Target, a DUF22 domain-containing protein from Atribacterota: MIKNLTHHPVTIFKNNSVYRSIEPEGIVPRCQEERIQIGEIDEIPIMTTRFGPVYNLPDKEEGVFLIVSPIVANALPERDDLLVPDLLVRDSQGHIIGAEALARVTWWGCETF

Starting design, a 64-residue minibinder: LSAFEIAKLIFEEDLRMVNEDDYDEDVALNLYEQMKEVGKKVTDPKDKKKYLKMLKFFRFVLGI

Predicted complex (target, then binder):
């Protein structure tokens, strides 16, 4: 069972045609954000964003996979039920309209940002 | 700021756009090109390794 935890439909393509459209569940996990000042120039603050823990992520359920944003998948390499869209499909104008696959984001598993 | 720190700031803006669902492909591609230019100046081996991981993630998000 695949659940879409993003705000947009995930359209899966197969053989150059729509195979499946996976509608949003209405729950969108995100990383917490903190704005921090790292310096200033001419009394103007220089800010950055520090990413914290993921929130709104359901617990793992047997036989259930969750489509999440890449930043969420990367933040939780121990969650083997998380997938992201991959092999992105573009229209003639270059806009992303779907994906041909779902991927694990495991190549970040040893270290974070 | 060092070249690596500038590259990291650019990368963090990409992450914010993804995390907030505020993603603009043209803006992201422009930031990616800027990150590559700054990355040419990263020389410390540890920083270079981190930079390459960030660049790989950015490419994955863009689908390139």
């Amino acid at each position: 069972m695949i659940k879409n935890l993003t705000h947009h439909p995930v359209t899966i393509f197969k053989n150059n045609s729509v195979y499946r459209s996976i509608e949003p569940e209405g729950i969108v996990p995100r990383c917490q954000e903190e704005r921090i000042q790292i310096g200033e120039i001419d009394e103007i603050p220089i800010m950055t964003t520090r990413f914290g823990p993921v929130y709104n992520l359901p617990d793992k359920e047997e036989g259930v996979f969750l489509i999440v944003s890449p930043i969420v998948a990367n933040a939780l390499p121990e969650r083997d039920d998380l997938l992201v869209p991959d092999l992105l499909v573009r229209d003639s104008q270059g806009h992303i309209i779907g994906a041909e696959a779902l991927a694990r984001v495991t190549w970040w598993g040893c270290e974070t940002f | 700021l060092s070249a690596f720190e500038i590259a990291k700031l650019i990368f963090e803006e990409d992450l914010r756009m993804v995390n907030e669902d505020d993603y603009d492909e043209d803006v992201a591609l422009n930031l990616y090109e800027q990150m590559k230019e700054v990355g040419k100046k990263v020389t410390d081996p540890k920083d270079k390794k981190k930079y390459l991981k960030m660049l790989k993630f950015f490419r994955f998000v863009l689908g390139i």

The site spans a nonpolar patch around the target's F51, P70 and I71, nearby aromatics W107, W108 and F113, and charged residues including R30, E33 and R90. The binder meets it mainly with its first and third helices. All structures and binding outcomes here are computed predictions, not measurements.

## Round 1: F57H

F57H is predicted to bind far worse. In the binder's third helix, F57 lies against the target's P70, N74, W107, W108 and F113, whereas the histidine variant has no reliable pose. A smaller, more polar ring probably suits this largely nonpolar surface poorly.

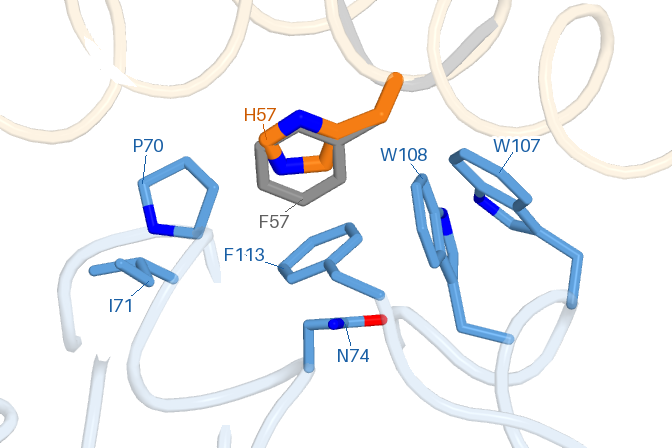
F57H, overlaid on the earlier design's pose near target P70, N74 and W108, with the old side chain gray, the new one orange and target residues blue. Dashes in these pictures mark polar contacts in a single prediction; the description keeps to bonds found in a majority of the models.

## Round 2: G63A

With G63A, the binder is predicted to bind worse. This loop glycine only grazes the target's L88 and R90, and the variant cannot be placed with confidence. Alanine may restrict the backbone beside binder L62, whose main chain hydrogen-bonds to target R90.

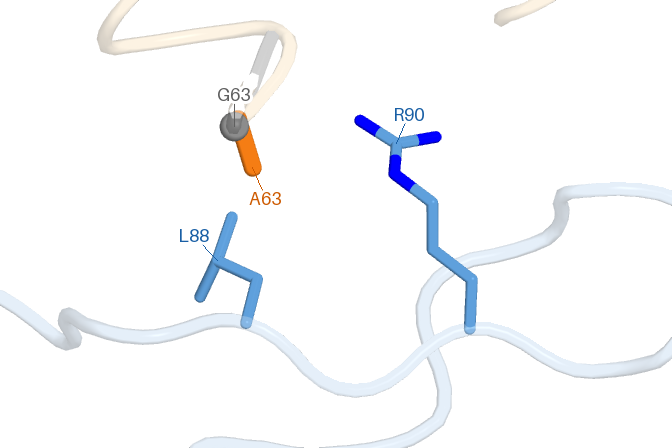
G63A beside target L88 and R90.

## Round 3: E20R

E20R is also predicted to bind worse. At the end of the first helix, E20 sits near the like-charged target E33, and its backbone hydrogen-bonds to target R30. Arginine could complement E33, but its length and positive charge may be unwelcome near R30. The resulting pose is too uncertain to tell.

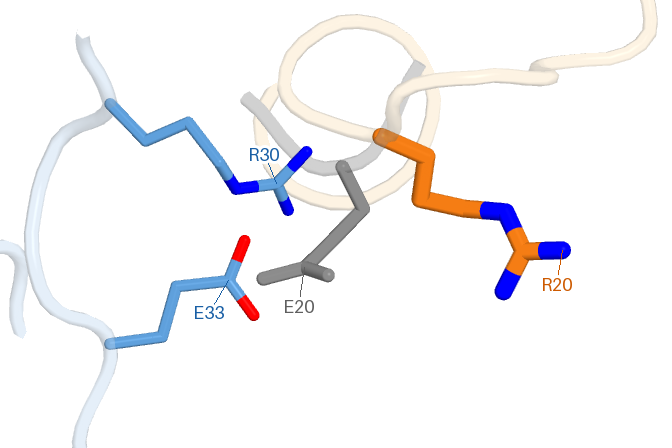
E20R with target R30 and E33.

## Round 4: E25K

Predicted binding is far worse with E25K. From the second helix, E25 forms a salt bridge with target R90, rests on target I96 and hydrogen-bonds to its backbone. Lysine likely turns the attraction to R90 into repulsion, and no dependable pose emerges.

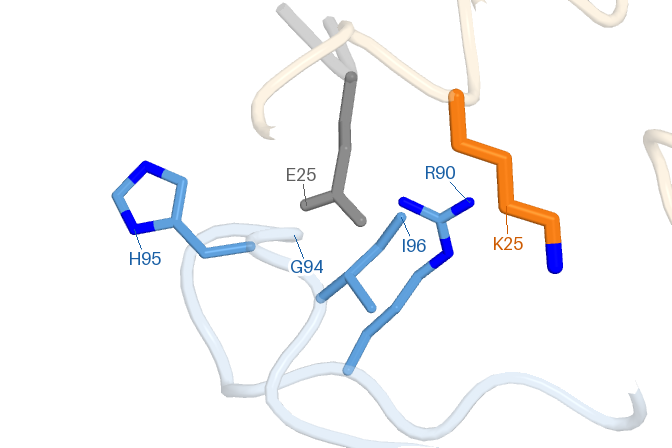
E25K near target R90 and I96.

## Round 5: E25D and F57M

Together, E25D and F57M are predicted to bind worse. Aspartate shortens the reach toward target R90, while methionine replaces the flat ring against target P70 and W108 with a flexible chain. The variant's placement is uncertain, and either mutation could be responsible.

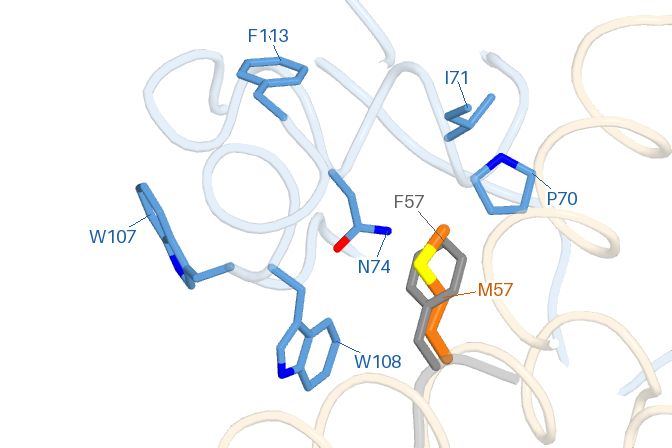
F57M among target P70, N74, W107, W108 and F113.

## Round 6: L15W

The L15W variant is predicted to bind far worse. L15, in the first helix, nestles against the target's F51, I71 and F113. Tryptophan leaves the binder without a clear pose, plausibly because its large rigid ring overfills that space.

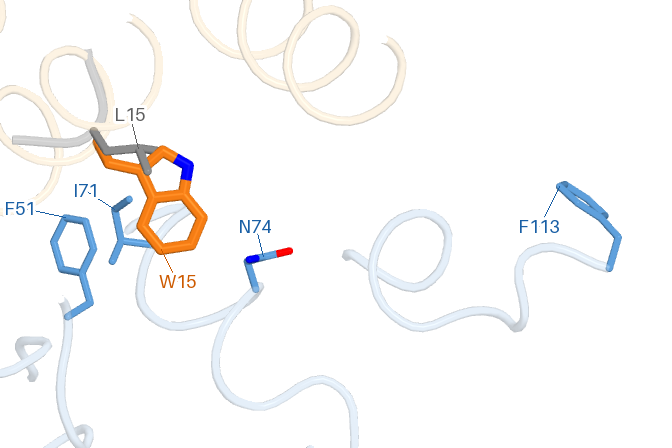
L15W beside target F51, I71 and F113.

## Round 7: V18I

V18I is predicted to bind better and becomes the current lead. Both residues touch target I71 from the first helix, and isoleucine's extra carbon may fill the nonpolar contact more fully. Elsewhere, binder F60 picks up target W108 while binder F57 leaves target W107.

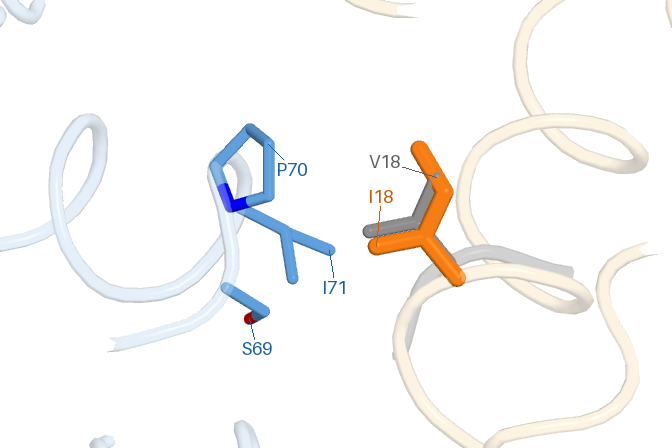
V18I next to target S69, P70 and I71.

## Round 8: D21S

Against the new lead, D21S is predicted to bind far worse. In the loop after the first helix, D21 hydrogen-bonds to target H7 and forms a salt bridge with target R30. Serine gives up the charge, which may matter in this background, and the variant has no well-defined pose.

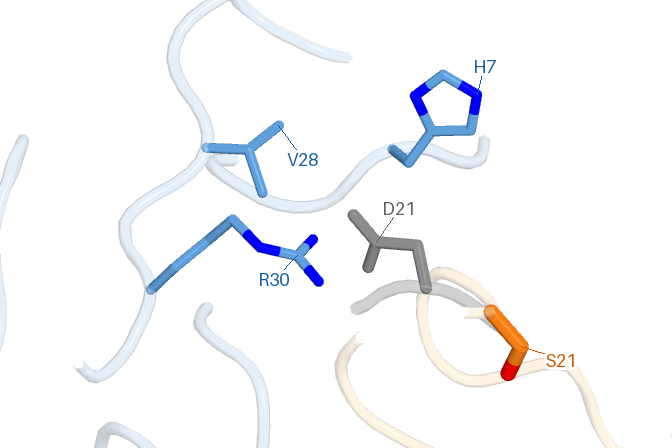
D21S near target H7, V28 and R30.

## Round 9: M54N and F60L

The pair M54N and F60L is predicted to bind worse. Neither version of binder residue 54 contacts the target consistently. F60 covers the target's V84, D86, W107 and W108, whereas leucine only brushes target V105. Lost aromatic packing is a likely cause, though M54N could also unsettle the third helix.

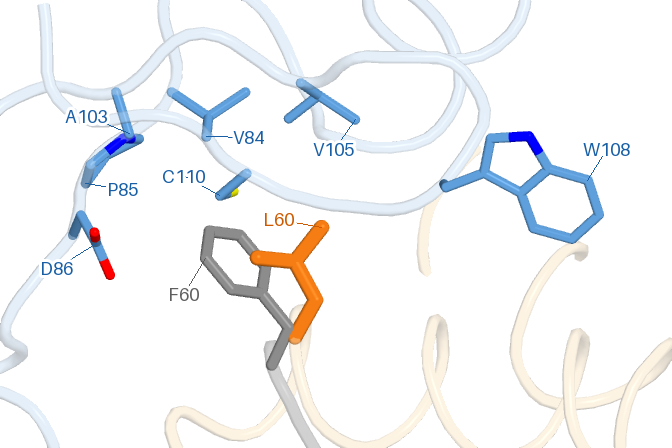
F60L near target V84, D86, V105 and W108.

## Round 10: F60N and V61N

Combining F60N with V61N gives a variant predicted to bind worse. N60 abandons the phenylalanine's contacts and just skims target L88. N61 still meets target P70, as valine does, but binder I18 loses target I71. Polar amides seem poor partners for this surface, although their separate effects are unknown.

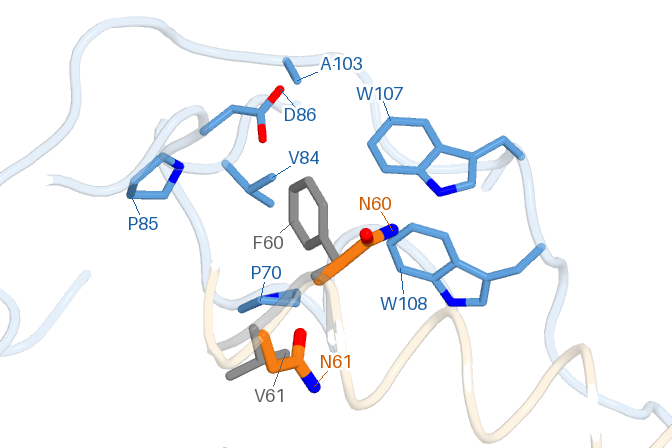
F60N and V61N with target P70, V84, D86, W107 and W108.

## Round 11: E25D

On its own, E25D is predicted to bind about as well as the current lead, which stays in place. Aspartate keeps the packing on target H95 and I96 and the hydrogen bond to the I96 backbone. It loses the salt bridge to target R90, with no evident cost here.

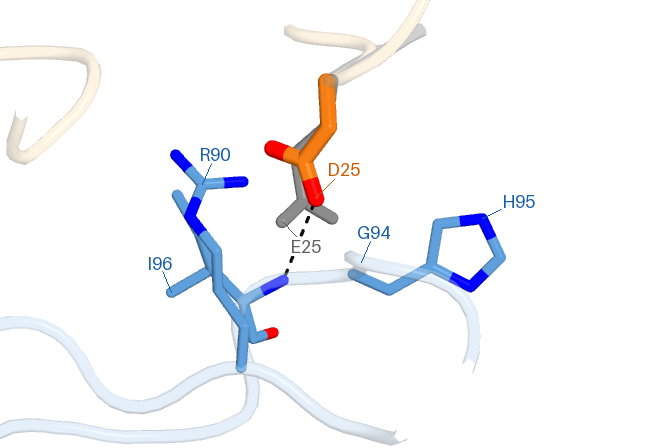
E25D beside target R90, H95 and I96.

## Round 12: E5L and D21S

E5L with D21S is predicted to bind better, and both mutations carry forward. E5 has no lasting target contact, but L5 packs on target I38, and binder L1 now reaches target I46. S21 keeps the hydrogen bond to target H7 and replaces the salt bridge to target R30 with a hydrogen bond. Binder F57 regains target W107, while it and F60 lose target W108.

Only E5L separates this variant from that of round 8, so the leucine makes the difference, probably by anchoring the start of the first helix. Whether serine helps or is merely tolerated remains open.

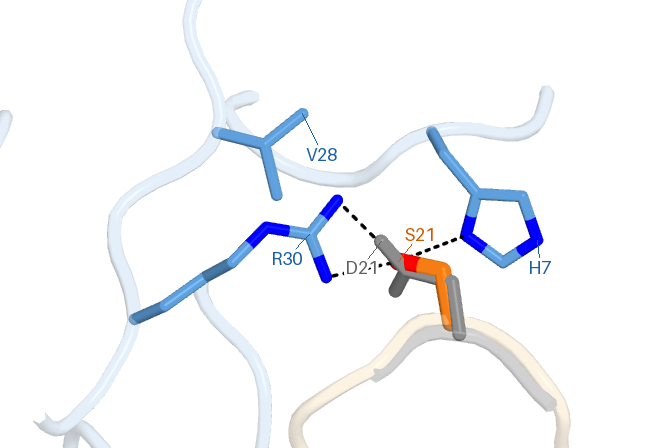
D21S with target H7, V28 and R30.

## Round 13: E25D

Applied to this lead, E25D is predicted to bind worse. Again aspartate holds target H95 and I96 but misses the salt bridge to R90, while binder F57 recovers target W108. The contacts do not explain why the same loss costs more than in round 11.

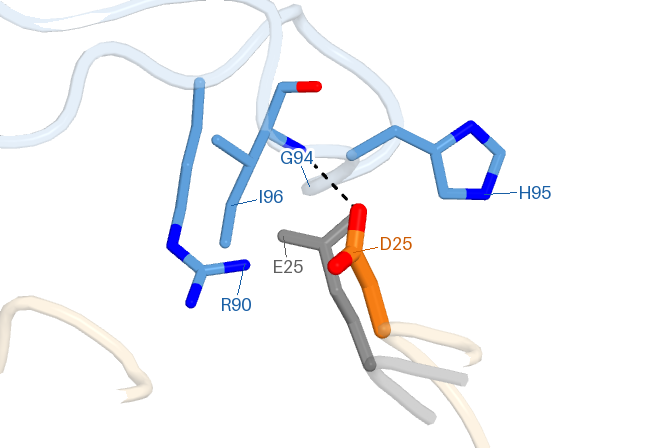
E25D near target R90, G94, H95 and I96.

## Round 14: F60W

Predicted binding becomes far worse with F60W. Phenylalanine rests on the target's V84, D86 and W107. Tryptophan keeps V84, leaves W107, reaches target P70 and V105, and hydrogen-bonds to D86. These new contacts do not account for the decline, though the larger ring may seat the helix less well.

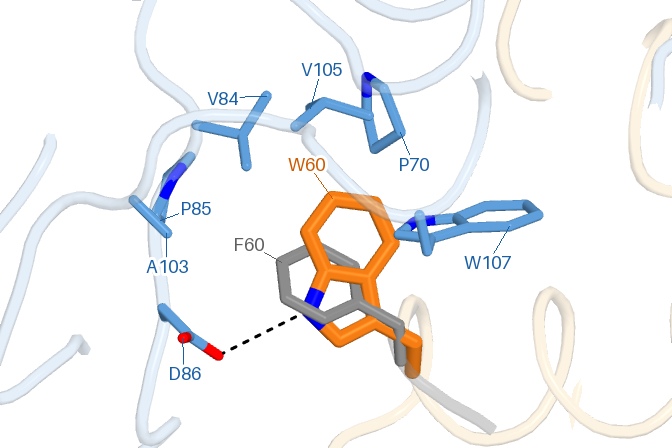
F60W among target P70, V84, D86, V105 and W107.

## Round 15: K56Q

K56Q is predicted to bind far worse. This third-helix lysine makes only glancing contact with target W107, and glutamine has no regular partner. Binder F57 also loses target N74, hinting at a shifted helix, but such small changes hardly explain so large a drop.

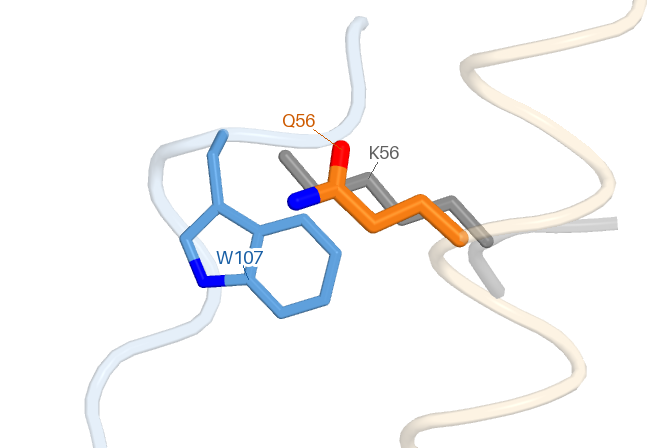
K56Q beside target W107.

## Round 16: E20Q

E20Q is predicted to bind better and is kept in the current lead. Glutamine replaces the like-charge encounter with target E33 with a hydrogen bond. Binder R16 now forms a salt bridge with E33, and binder F57 regains target W108. Given round 3, a neutral side chain of unchanged length seems to suit this spot between opposite target charges.

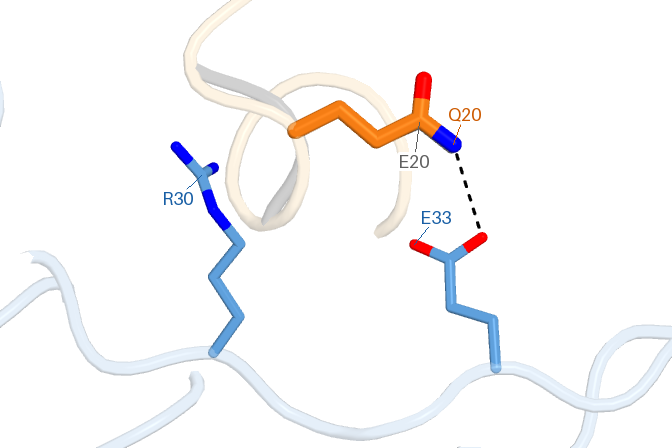
E20Q with target R30 and E33.

## Round 17: K56Y

K56Y leaves predicted binding essentially unchanged and is not adopted. In this lead, K56 lies against target W108. Tyrosine makes no sustained target contact, while binder L15 gains target F113. Lysine is therefore not indispensable here, and lost charge alone is unlikely to explain round 15.

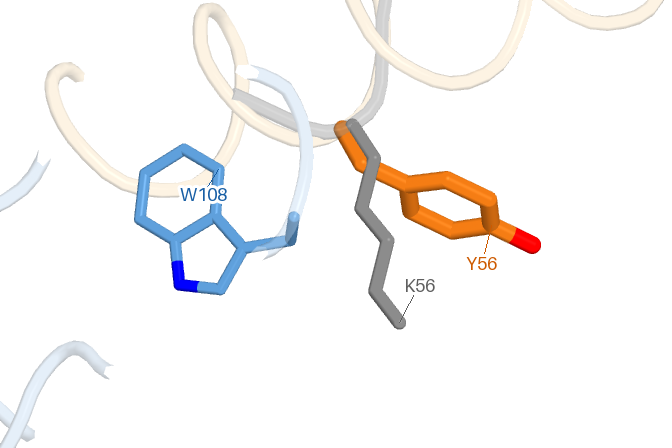
K56Y next to target W108.

## Round 18: E25D and F58H

With E25D and F58H, the binder is predicted to bind worse. D25 touches target H95 and I96 and hydrogen-bonds to the I96 backbone, but again lacks the salt bridge to target R90. Binder L15 gains target F113. Residue 58 stays off the interface, so histidine could act through the binder's own packing, but the two mutations cannot be separated.

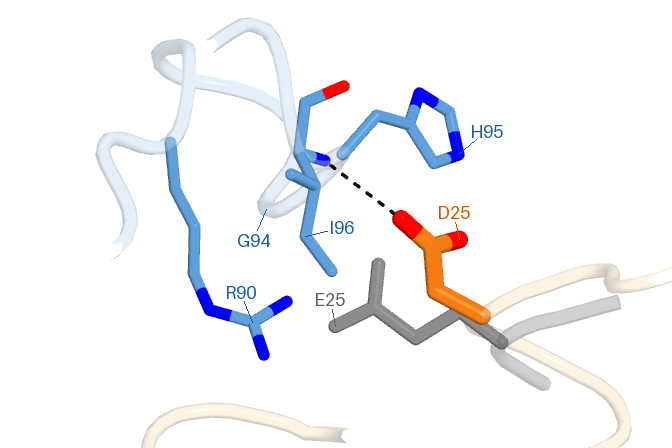
E25D with target R90, H95 and I96.

## Round 19: S21Q

The S21Q variant is predicted to bind far worse. Serine touches target H7 and hydrogen-bonds to target R30. Glutamine packs on the target's H7 and V28 but loses that bond, perhaps because it is too long. Added contacts from binder R16 to target R35 and binder I18 to target I71 do not compensate.

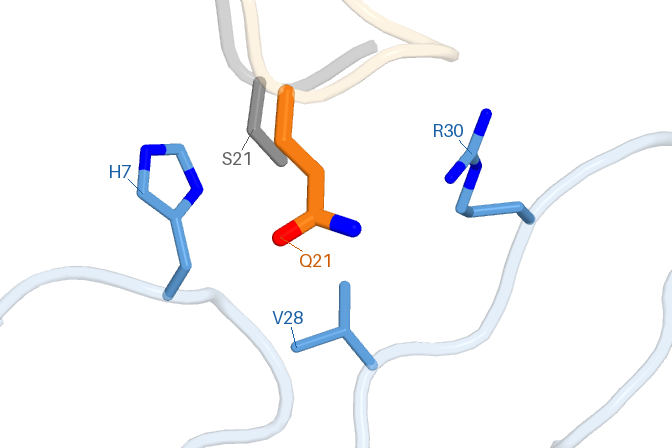
S21Q near target H7, V28 and R30.

## What the target wants

The best design is the lead from round 16, carrying E5L, V18I, E20Q and D21S: LSAFLIAKLIFEEDLRMINQSDYDEDVALNLYEQMKEVGKKVTDPKDKKKYLKMLKFFRFVLGI

It is predicted to bind far better than the starting design, with a confidently modelled interface.

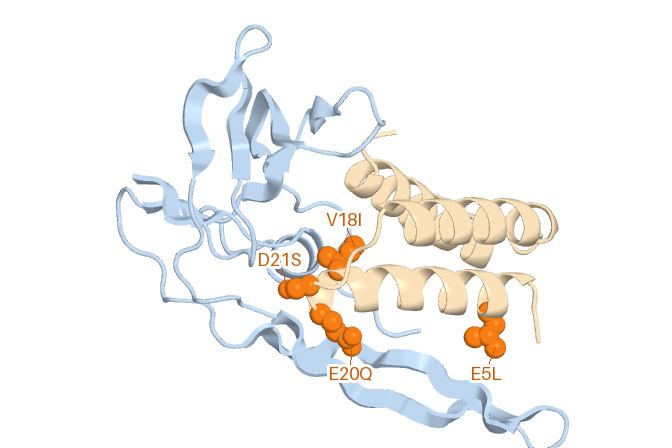
The final complex, with the target pale blue, the binder pale orange and side chains that differ from the start as orange spheres.

The predictions favor closely fitted nonpolar side chains on both main helices. In the first, that means leucine at binder position 5 against target I38, and at 15 against target F51 and I71. Isoleucine is preferred to valine at 18, although its contact with I71 does not persist in the final model. In the third helix, they favor phenylalanine at 57, against target P70, N74 and W108, and at 60, against target V84, D86 and V105. Binder V61 also rests on P70.

Among the polar positions, the predictions favor a neutral amide at 20 facing target E33, and glutamate at 25 to reach target R90. Position 21 suits a short side chain that can bond to target R30, with serine supported only alongside L5. Binder E12, N19 and L62 hydrogen-bond to the target's T48, C31 and R90, respectively, in both the starting and final models, but are untested.

The predictions argue against tryptophan at binder positions 15 or 60, histidine at 57, positive charge at 20 or 25, glutamine at 21 or 56, and alanine at 63. Aspartate at 25 is neutral at best. Because a mutation's predicted effect can depend on its background, it is worth rechecking whenever the lead changes.